Target, a DUF2007 domain-containing protein from Bacteroidota: MEEKFVTVKTFTFPADVTMVQTYMEMRGIEVYFKNLVSNRLAYTLGDIDMQVKSSDYENAKAALIEGGFAKPEDFL

Starting minibinder: HHPSPEEKKQILKEALEALDETHAIFKEALKGVLDARKELGKKIVKELLQALQQGMREADKAIHDAMMAAMAQ

All structures, and the effect of each sequence change, were inferred by computation rather than measured.

## Step 1: L30F and L52Q

Binder L30, on helix 1, lay against target M19 and T22, and binder L52, on helix 2, also met M19. With L30F and L52Q, the binder's predicted hold on the target loosened sharply. The variant could not be placed reliably, so its contacts were unknown. A bulky ring and a polar amide may have suited the greasy methionine less well than two leucines, though either change could have been responsible. The starting design remained the baseline.

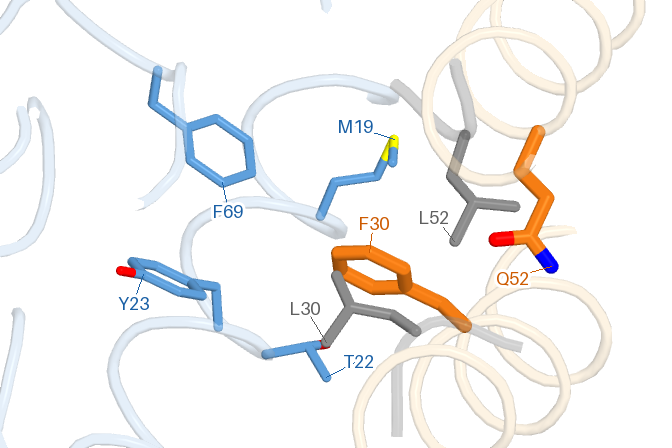
L30F and L52Q near target M19, T22, Y23 and F69, with old side chains in gray, new ones in orange and target residues in blue. Only one of the repeated predictions is pictured each time, with dashes for its possible hydrogen bonds; the text goes by what most predictions agree on, which may be fewer bonds.

## Step 2: A15Q and H23M

On helix 1, binder A15 touched target L41, while binder H23 rested on target T18 and hydrogen-bonded to it. For the A15Q, H23M variant, computed affinity declined steeply, and the baseline stood. No dependable complex emerged. Methionine could hardly have replaced the histidine's hydrogen bond, and glutamine may have been too large for the alanine's space.

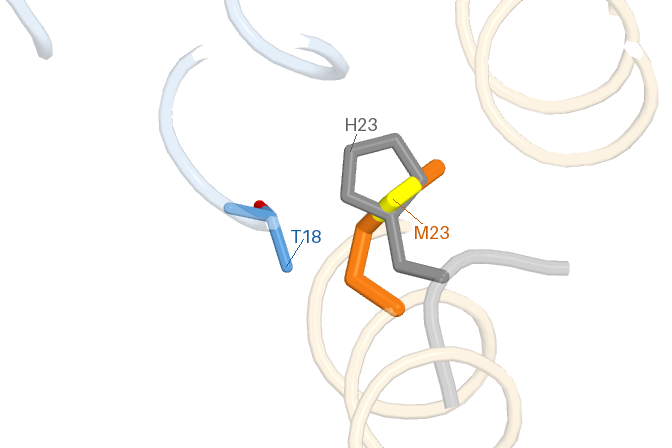
H23M beside target T18.

## Step 3: L34R and M56H

Binder L34, on helix 1, covered target Y23 and M26, and binder M56, on helix 2, sat against target A15, T18 and M19. Under L34R and M56H, interaction with the target was predicted to be strongly disfavoured, and neither change was kept. The binding geometry was left uncertain. Both changes put polar groups on a largely nonpolar helical surface, where shedding their water would probably have been costly.

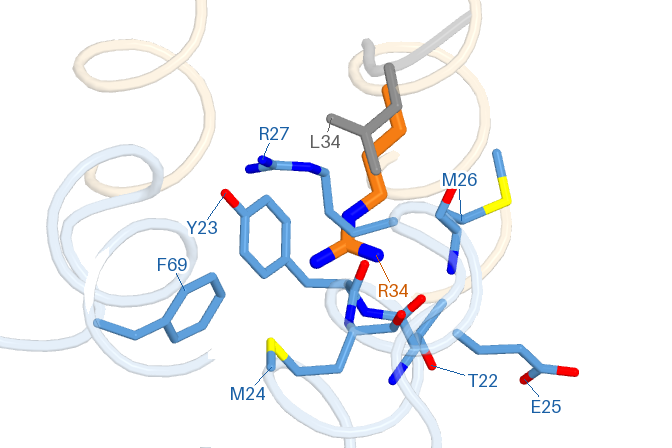
L34R, overlaid on the baseline's pose, near target Y23, M26 and R27.

## Step 4: D35F and R57Y

Binder D35, on helix 1, only grazed target M26. Binder R57, on helix 2, leaned on target F13 and formed a salt bridge with target D16. With D35F and R57Y, the modelled binder gripped the target about as well as before, so the baseline stayed.

F35 remained marginal. Y57 contacted target F13, A15 and D16 and hydrogen-bonded to D16, while binder L30 gained target T18. The ring's packing and hydrogen bond may have made up for the lost salt bridge.

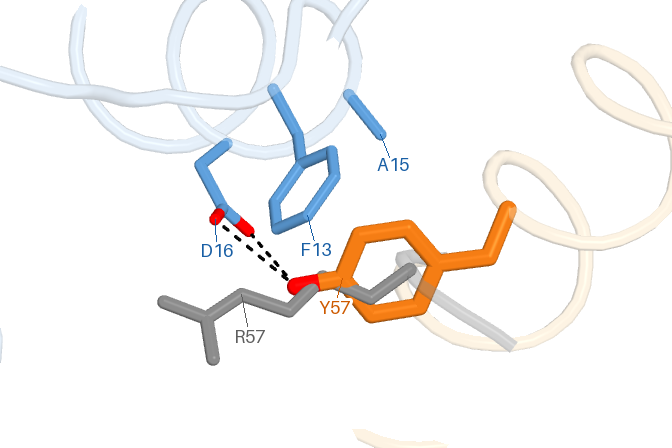
R57Y with target F13, A15 and D16.

## Step 5: L16Q and L30R

Two helix 1 leucines were replaced: L16, which touched target loop residue L41, and L30, which touched target M19 and T22. In silico, L16Q and L30R greatly lowered affinity, and both were dropped. The prediction gave no trustworthy bound arrangement, plausibly because two separate hydrophobic contacts had turned polar at once.

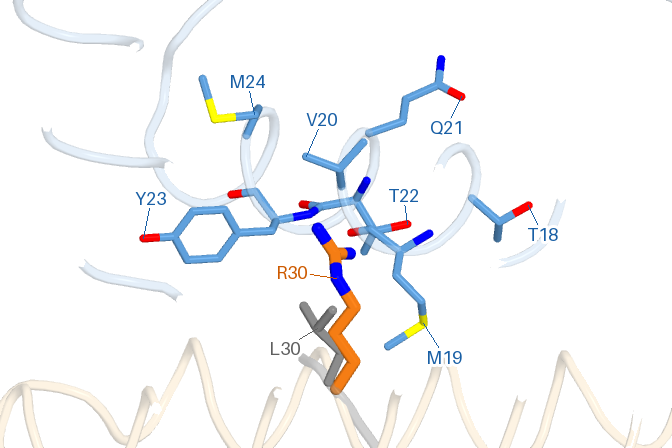
L30R, overlaid on the baseline's pose, near target T18, M19, T22 and Y23.

## Step 6: M56K

Binder M56, which lay across target A15, T18 and M19, was changed alone. With M56K, the predicted hold on the target was essentially unchanged, and methionine stayed in the baseline.

K56 kept target A15 and M19 but not T18. Binder F26 gained target M19 and binder D60 gained target A15, while hydrogen bonds from binder H23 to target T18 and binder Q53 to target D16 disappeared. Lysine's long carbon chain probably stood in for methionine, with gains and losses roughly cancelling.

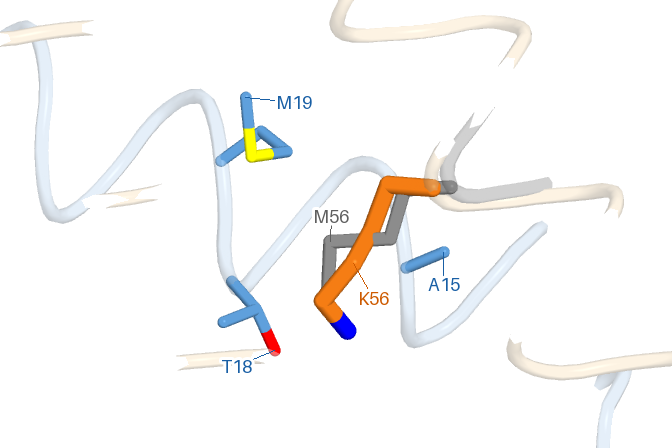
M56K against target A15, T18 and M19.

## Step 7: L30Y and R57Y

Tyrosines replaced binder L30, the neighbour of target M19 and T22, and binder R57, the partner of target F13 and D16. For this variant, predicted affinity declined, leaving the baseline as it was.

Y30 still met target M19 and T22. Y57 touched target A15 and hydrogen-bonded to D16, but missed F13. Since R57Y had been tolerated in step 4, a poorly fitting ring at position 30 was the likelier cause, although neither step isolated it.

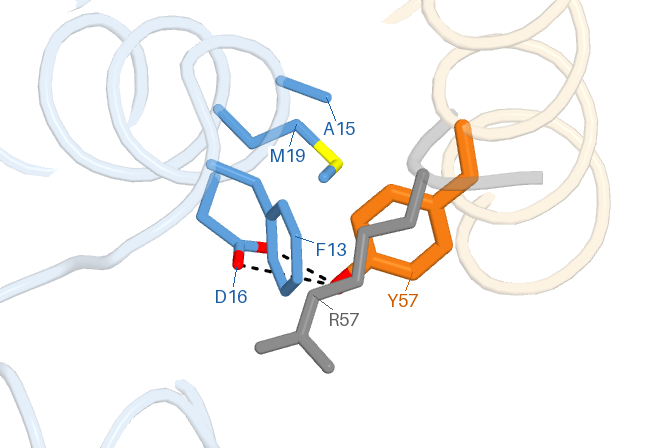
R57Y near target F13, A15, D16 and M19.

## Step 8: L49Y

Binder L49, on helix 2, made only glancing contact with target G67. Under L49Y, the computed interaction was largely unaffected, and the change was not carried forward. The tyrosine reached target M19, but apparently added little at a residue the binder already covered.

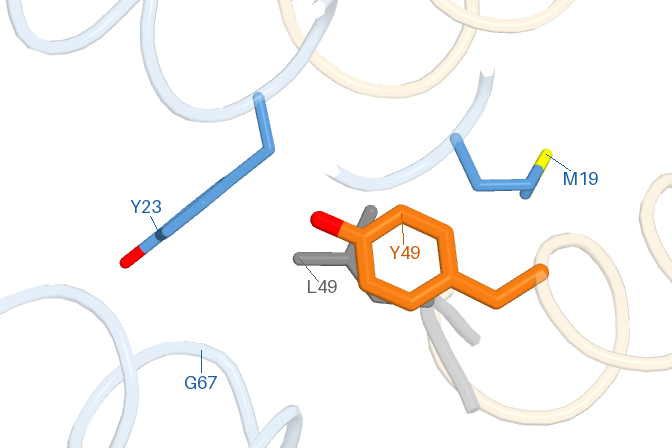
L49Y with target M19, Y23 and G67.

## Step 9: L49T

The same binder leucine, just within reach of target G67, became threonine. With L49T, the binder was predicted to grip the target better, and this variant became the baseline.

T49 settled against target F69, and binder K42 gained contact with target E66. A shorter side chain may have let helix 2 fit more closely where the target's helix gave way to a loop, something neither leucine nor tyrosine offered.

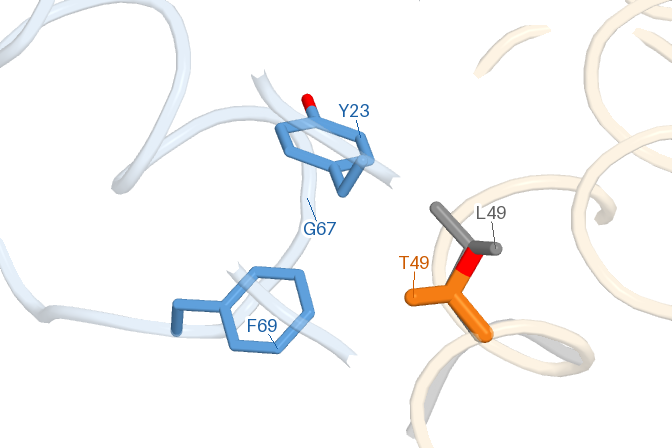
L49T with target Y23, G67 and F69.

## Step 10: D35F and L52V

In the new baseline, binder D35 skimmed target M26 and binder L52 skimmed target M19. In silico, D35F and L52V lowered affinity, so neither was retained.

F35 still hardly engaged, whereas V52 and binder Q53 now lay against target M19. Binder K27 moved from target T18 to T22 and formed a salt bridge with target E25. Binder L30 lost target Y23, and binder K31 lost target M26. The shorter, branched valine may have shifted how the helices sat, but D35F could also have contributed.

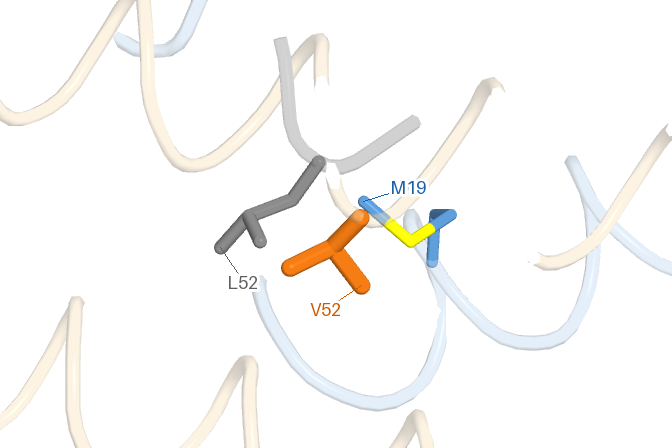
L52V beside target M19.

## Step 11: K46V and K61Y

On helix 2, binder K46 ran along target G67 and G68, and binder K61 rested on target Y43. With K46V and K61Y, the modelled hold loosened, and the baseline kept both lysines.

Y61 preserved the Y43 contact, but V46 reached only target G67. Binder Q50 also lost target G68, although binder Q53 gained target M19. Valine may have covered the glycines less well than a long, flexible lysine.

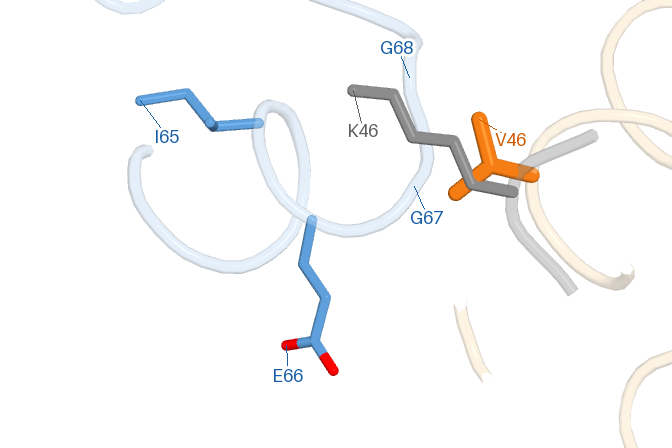
K46V near target I65, E66, G67 and G68.

## Step 12: L12K and M71L

Binder L12, early in helix 1, touched target L41, while binder M71, late in helix 2, had no consistent target contact. For the L12K, M71L variant, predicted affinity improved, and both changes joined L49T in the baseline.

K12 still met target L41, presumably through its carbon chain, and L71 found no lasting partner. The contacts did not explain the gain or show which change produced it.

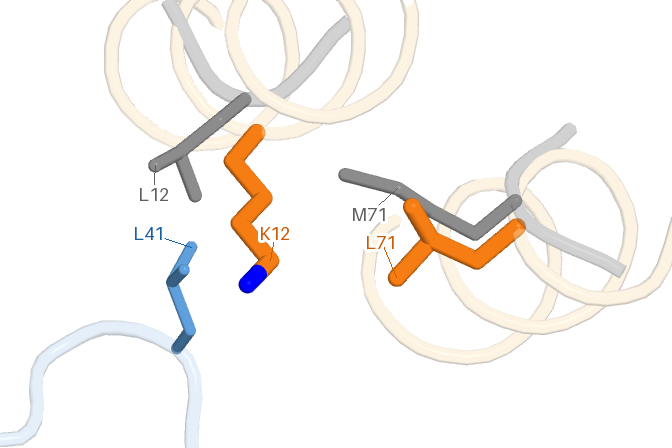
L12K and M71L, shown with target L41.

## Step 13: L19Y and D60M

Binder L19, on helix 1, sat against target L41, and binder D60, on helix 2, brushed target P14, A15 and Y43. Under L19Y and D60M, interaction was predicted to be disfavoured, and the pair was discarded.

Y19 met target R40 instead of L41, M60 only grazed target A15 and R40, and binder R57 lost target F13. Giving up the leucine-to-leucine contact may have cost more than the larger side chains returned.

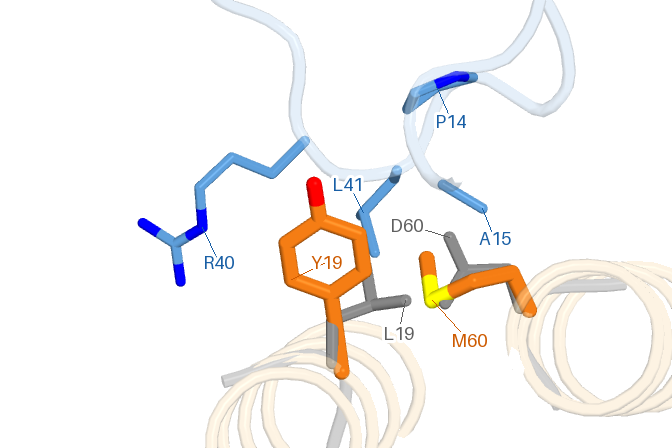
D60M and L19Y near target P14, A15, R40 and L41.

## Step 14: L19Y and K46Y

Tyrosines replaced binder L19, next to target L41, and binder K46, which by now touched target E66 and G68. With these changes, the modelled binder gripped the target worse, and the baseline stood.

Y19 again switched to target R40. Y46 spanned target E66, G67 and G68, but binder K42 lost E66. The missing L41 contact, or the removal of a positive charge beside acidic E66, could have outweighed the ring's wider coverage.

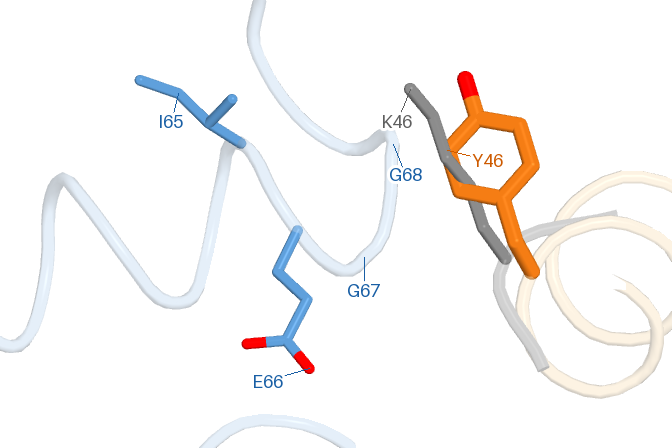
K46Y alongside target I65, E66, G67 and G68.

## Step 15: D20E and K46I

Binder D20, on helix 1, formed a salt bridge with target R40, and binder K46 lay against target E66 and G68. In silico, D20E and K46I lowered affinity, and neither was adopted.

Both new residues kept those contacts. Binder Q50 gained a hydrogen bond to the backbone of target G68 and binder L52 gained target M19, but binder K42 again lost target E66. Every replacement of K46 had accompanied a decline, suggesting that its charge or flexibility mattered, though it was never changed alone.

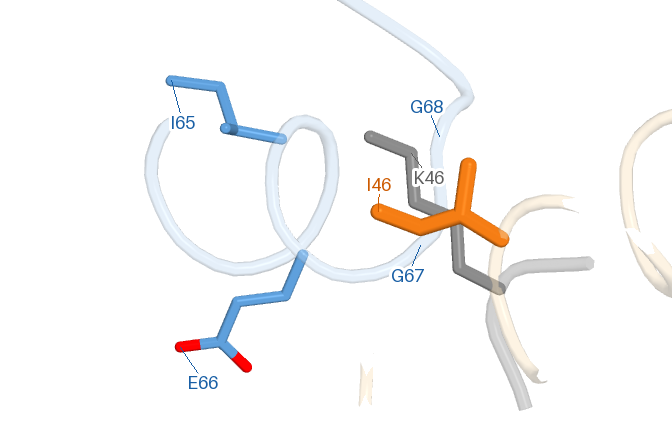
K46I next to target I65, E66, G67 and G68.

## Step 16: R37S and D60M

Binder R37, on helix 1, lightly touched target M26, as binder D60 did target P14, A15 and Y43. With R37S and D60M, the predicted hold loosened, and the baseline was retained.

S37 had no stable contact, while M60 rested on target A15. Binder H23 lost its hydrogen bond to target T18, and binder K42 lost target E66. These indirect losses may have outweighed the added hydrophobic contact.

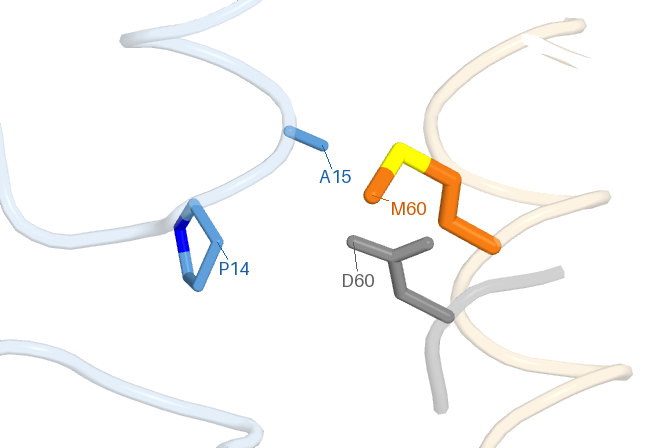
D60M beside target P14 and A15.

## Step 17: R37E and M56L

Binder R37 sat at the fringe of target M26, and binder M56 covered target A15, T18 and M19. For the R37E, M56L variant, computed affinity improved, and both changes entered the baseline.

E37 formed a salt bridge with target R27, despite lying near the like-charged target E66, which now formed a salt bridge with binder K42. L56 kept the methionine's partners, binder H23 added target P14, and binder K27 moved from target T18 to T22. Reversing the charge probably suited R27, and the less flexible leucine may have been easier to fix in place, but their effects could not be separated.

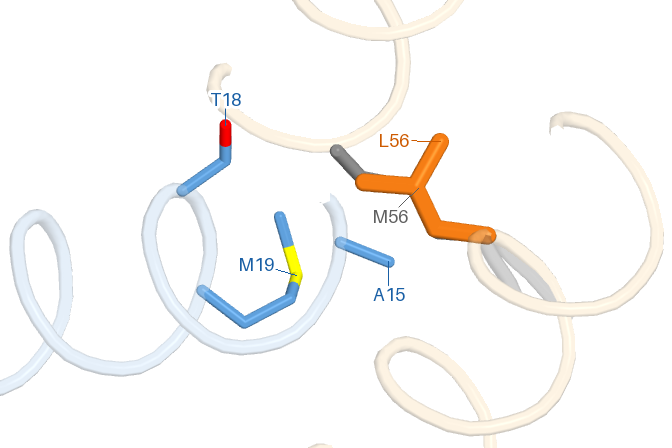
M56L against target A15, T18 and M19.

## The final design and what the predictions favoured

The best design carried L12K, R37E, L49T, M56L and M71L, and was predicted to bind far better than the start, with a confidently modelled interface.

Final sequence: HHPSPEEKKQIKKEALEALDETHAIFKEALKGVLDAEKELGKKIVKELTQALQQGLREADKAIHDAMMAALAQ

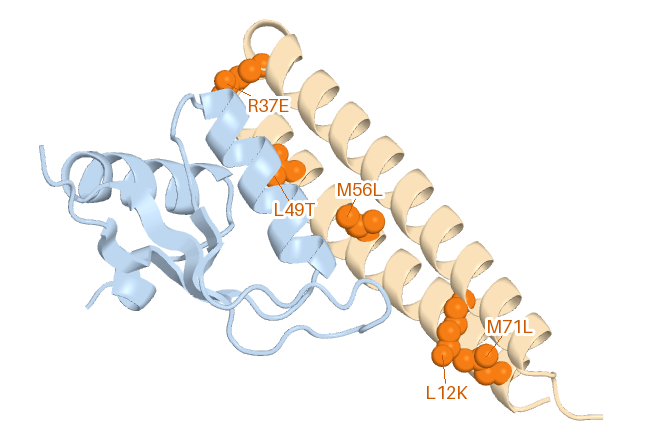
The whole final complex, with the target in pale blue, the binder in pale orange and side chains that differ from the start as orange spheres.

The predictions favoured aliphatic side chains over the target's helical patch of A15, T18, M19, T22, Y23 and M26, supplied by binder L30, L34 and L56 with help from aromatic F26. Lysine was also tolerated at 56. Polar contacts flanked this patch: binder H23 hydrogen-bonded to target T18, and binder Q53 and R57 engaged target D16. At the target's loop, binder L16, L19, M67 and K12 gathered around target L41, acidic binder D20 paired with target R40, and binder D60, K61 and H64 met target Y43.

Along target E66 to F69, the favoured binder had a small threonine at 49, the only improvement traced to a single change, together with lysines at 42 and 46 and a glutamine at 50 that hydrogen-bonded to the glycine backbone. An acid at binder 37, facing target R27, was favoured in combination with leucine at 56.

The features to avoid were less certain, since all came from paired changes. The predictions went against binders with rings or arginine at 30, arginine at 34, glutamine at 15, 16 or 52, valine at 52, tyrosine at 19, methionine at 23 or 60, or valine, isoleucine or tyrosine in place of K46.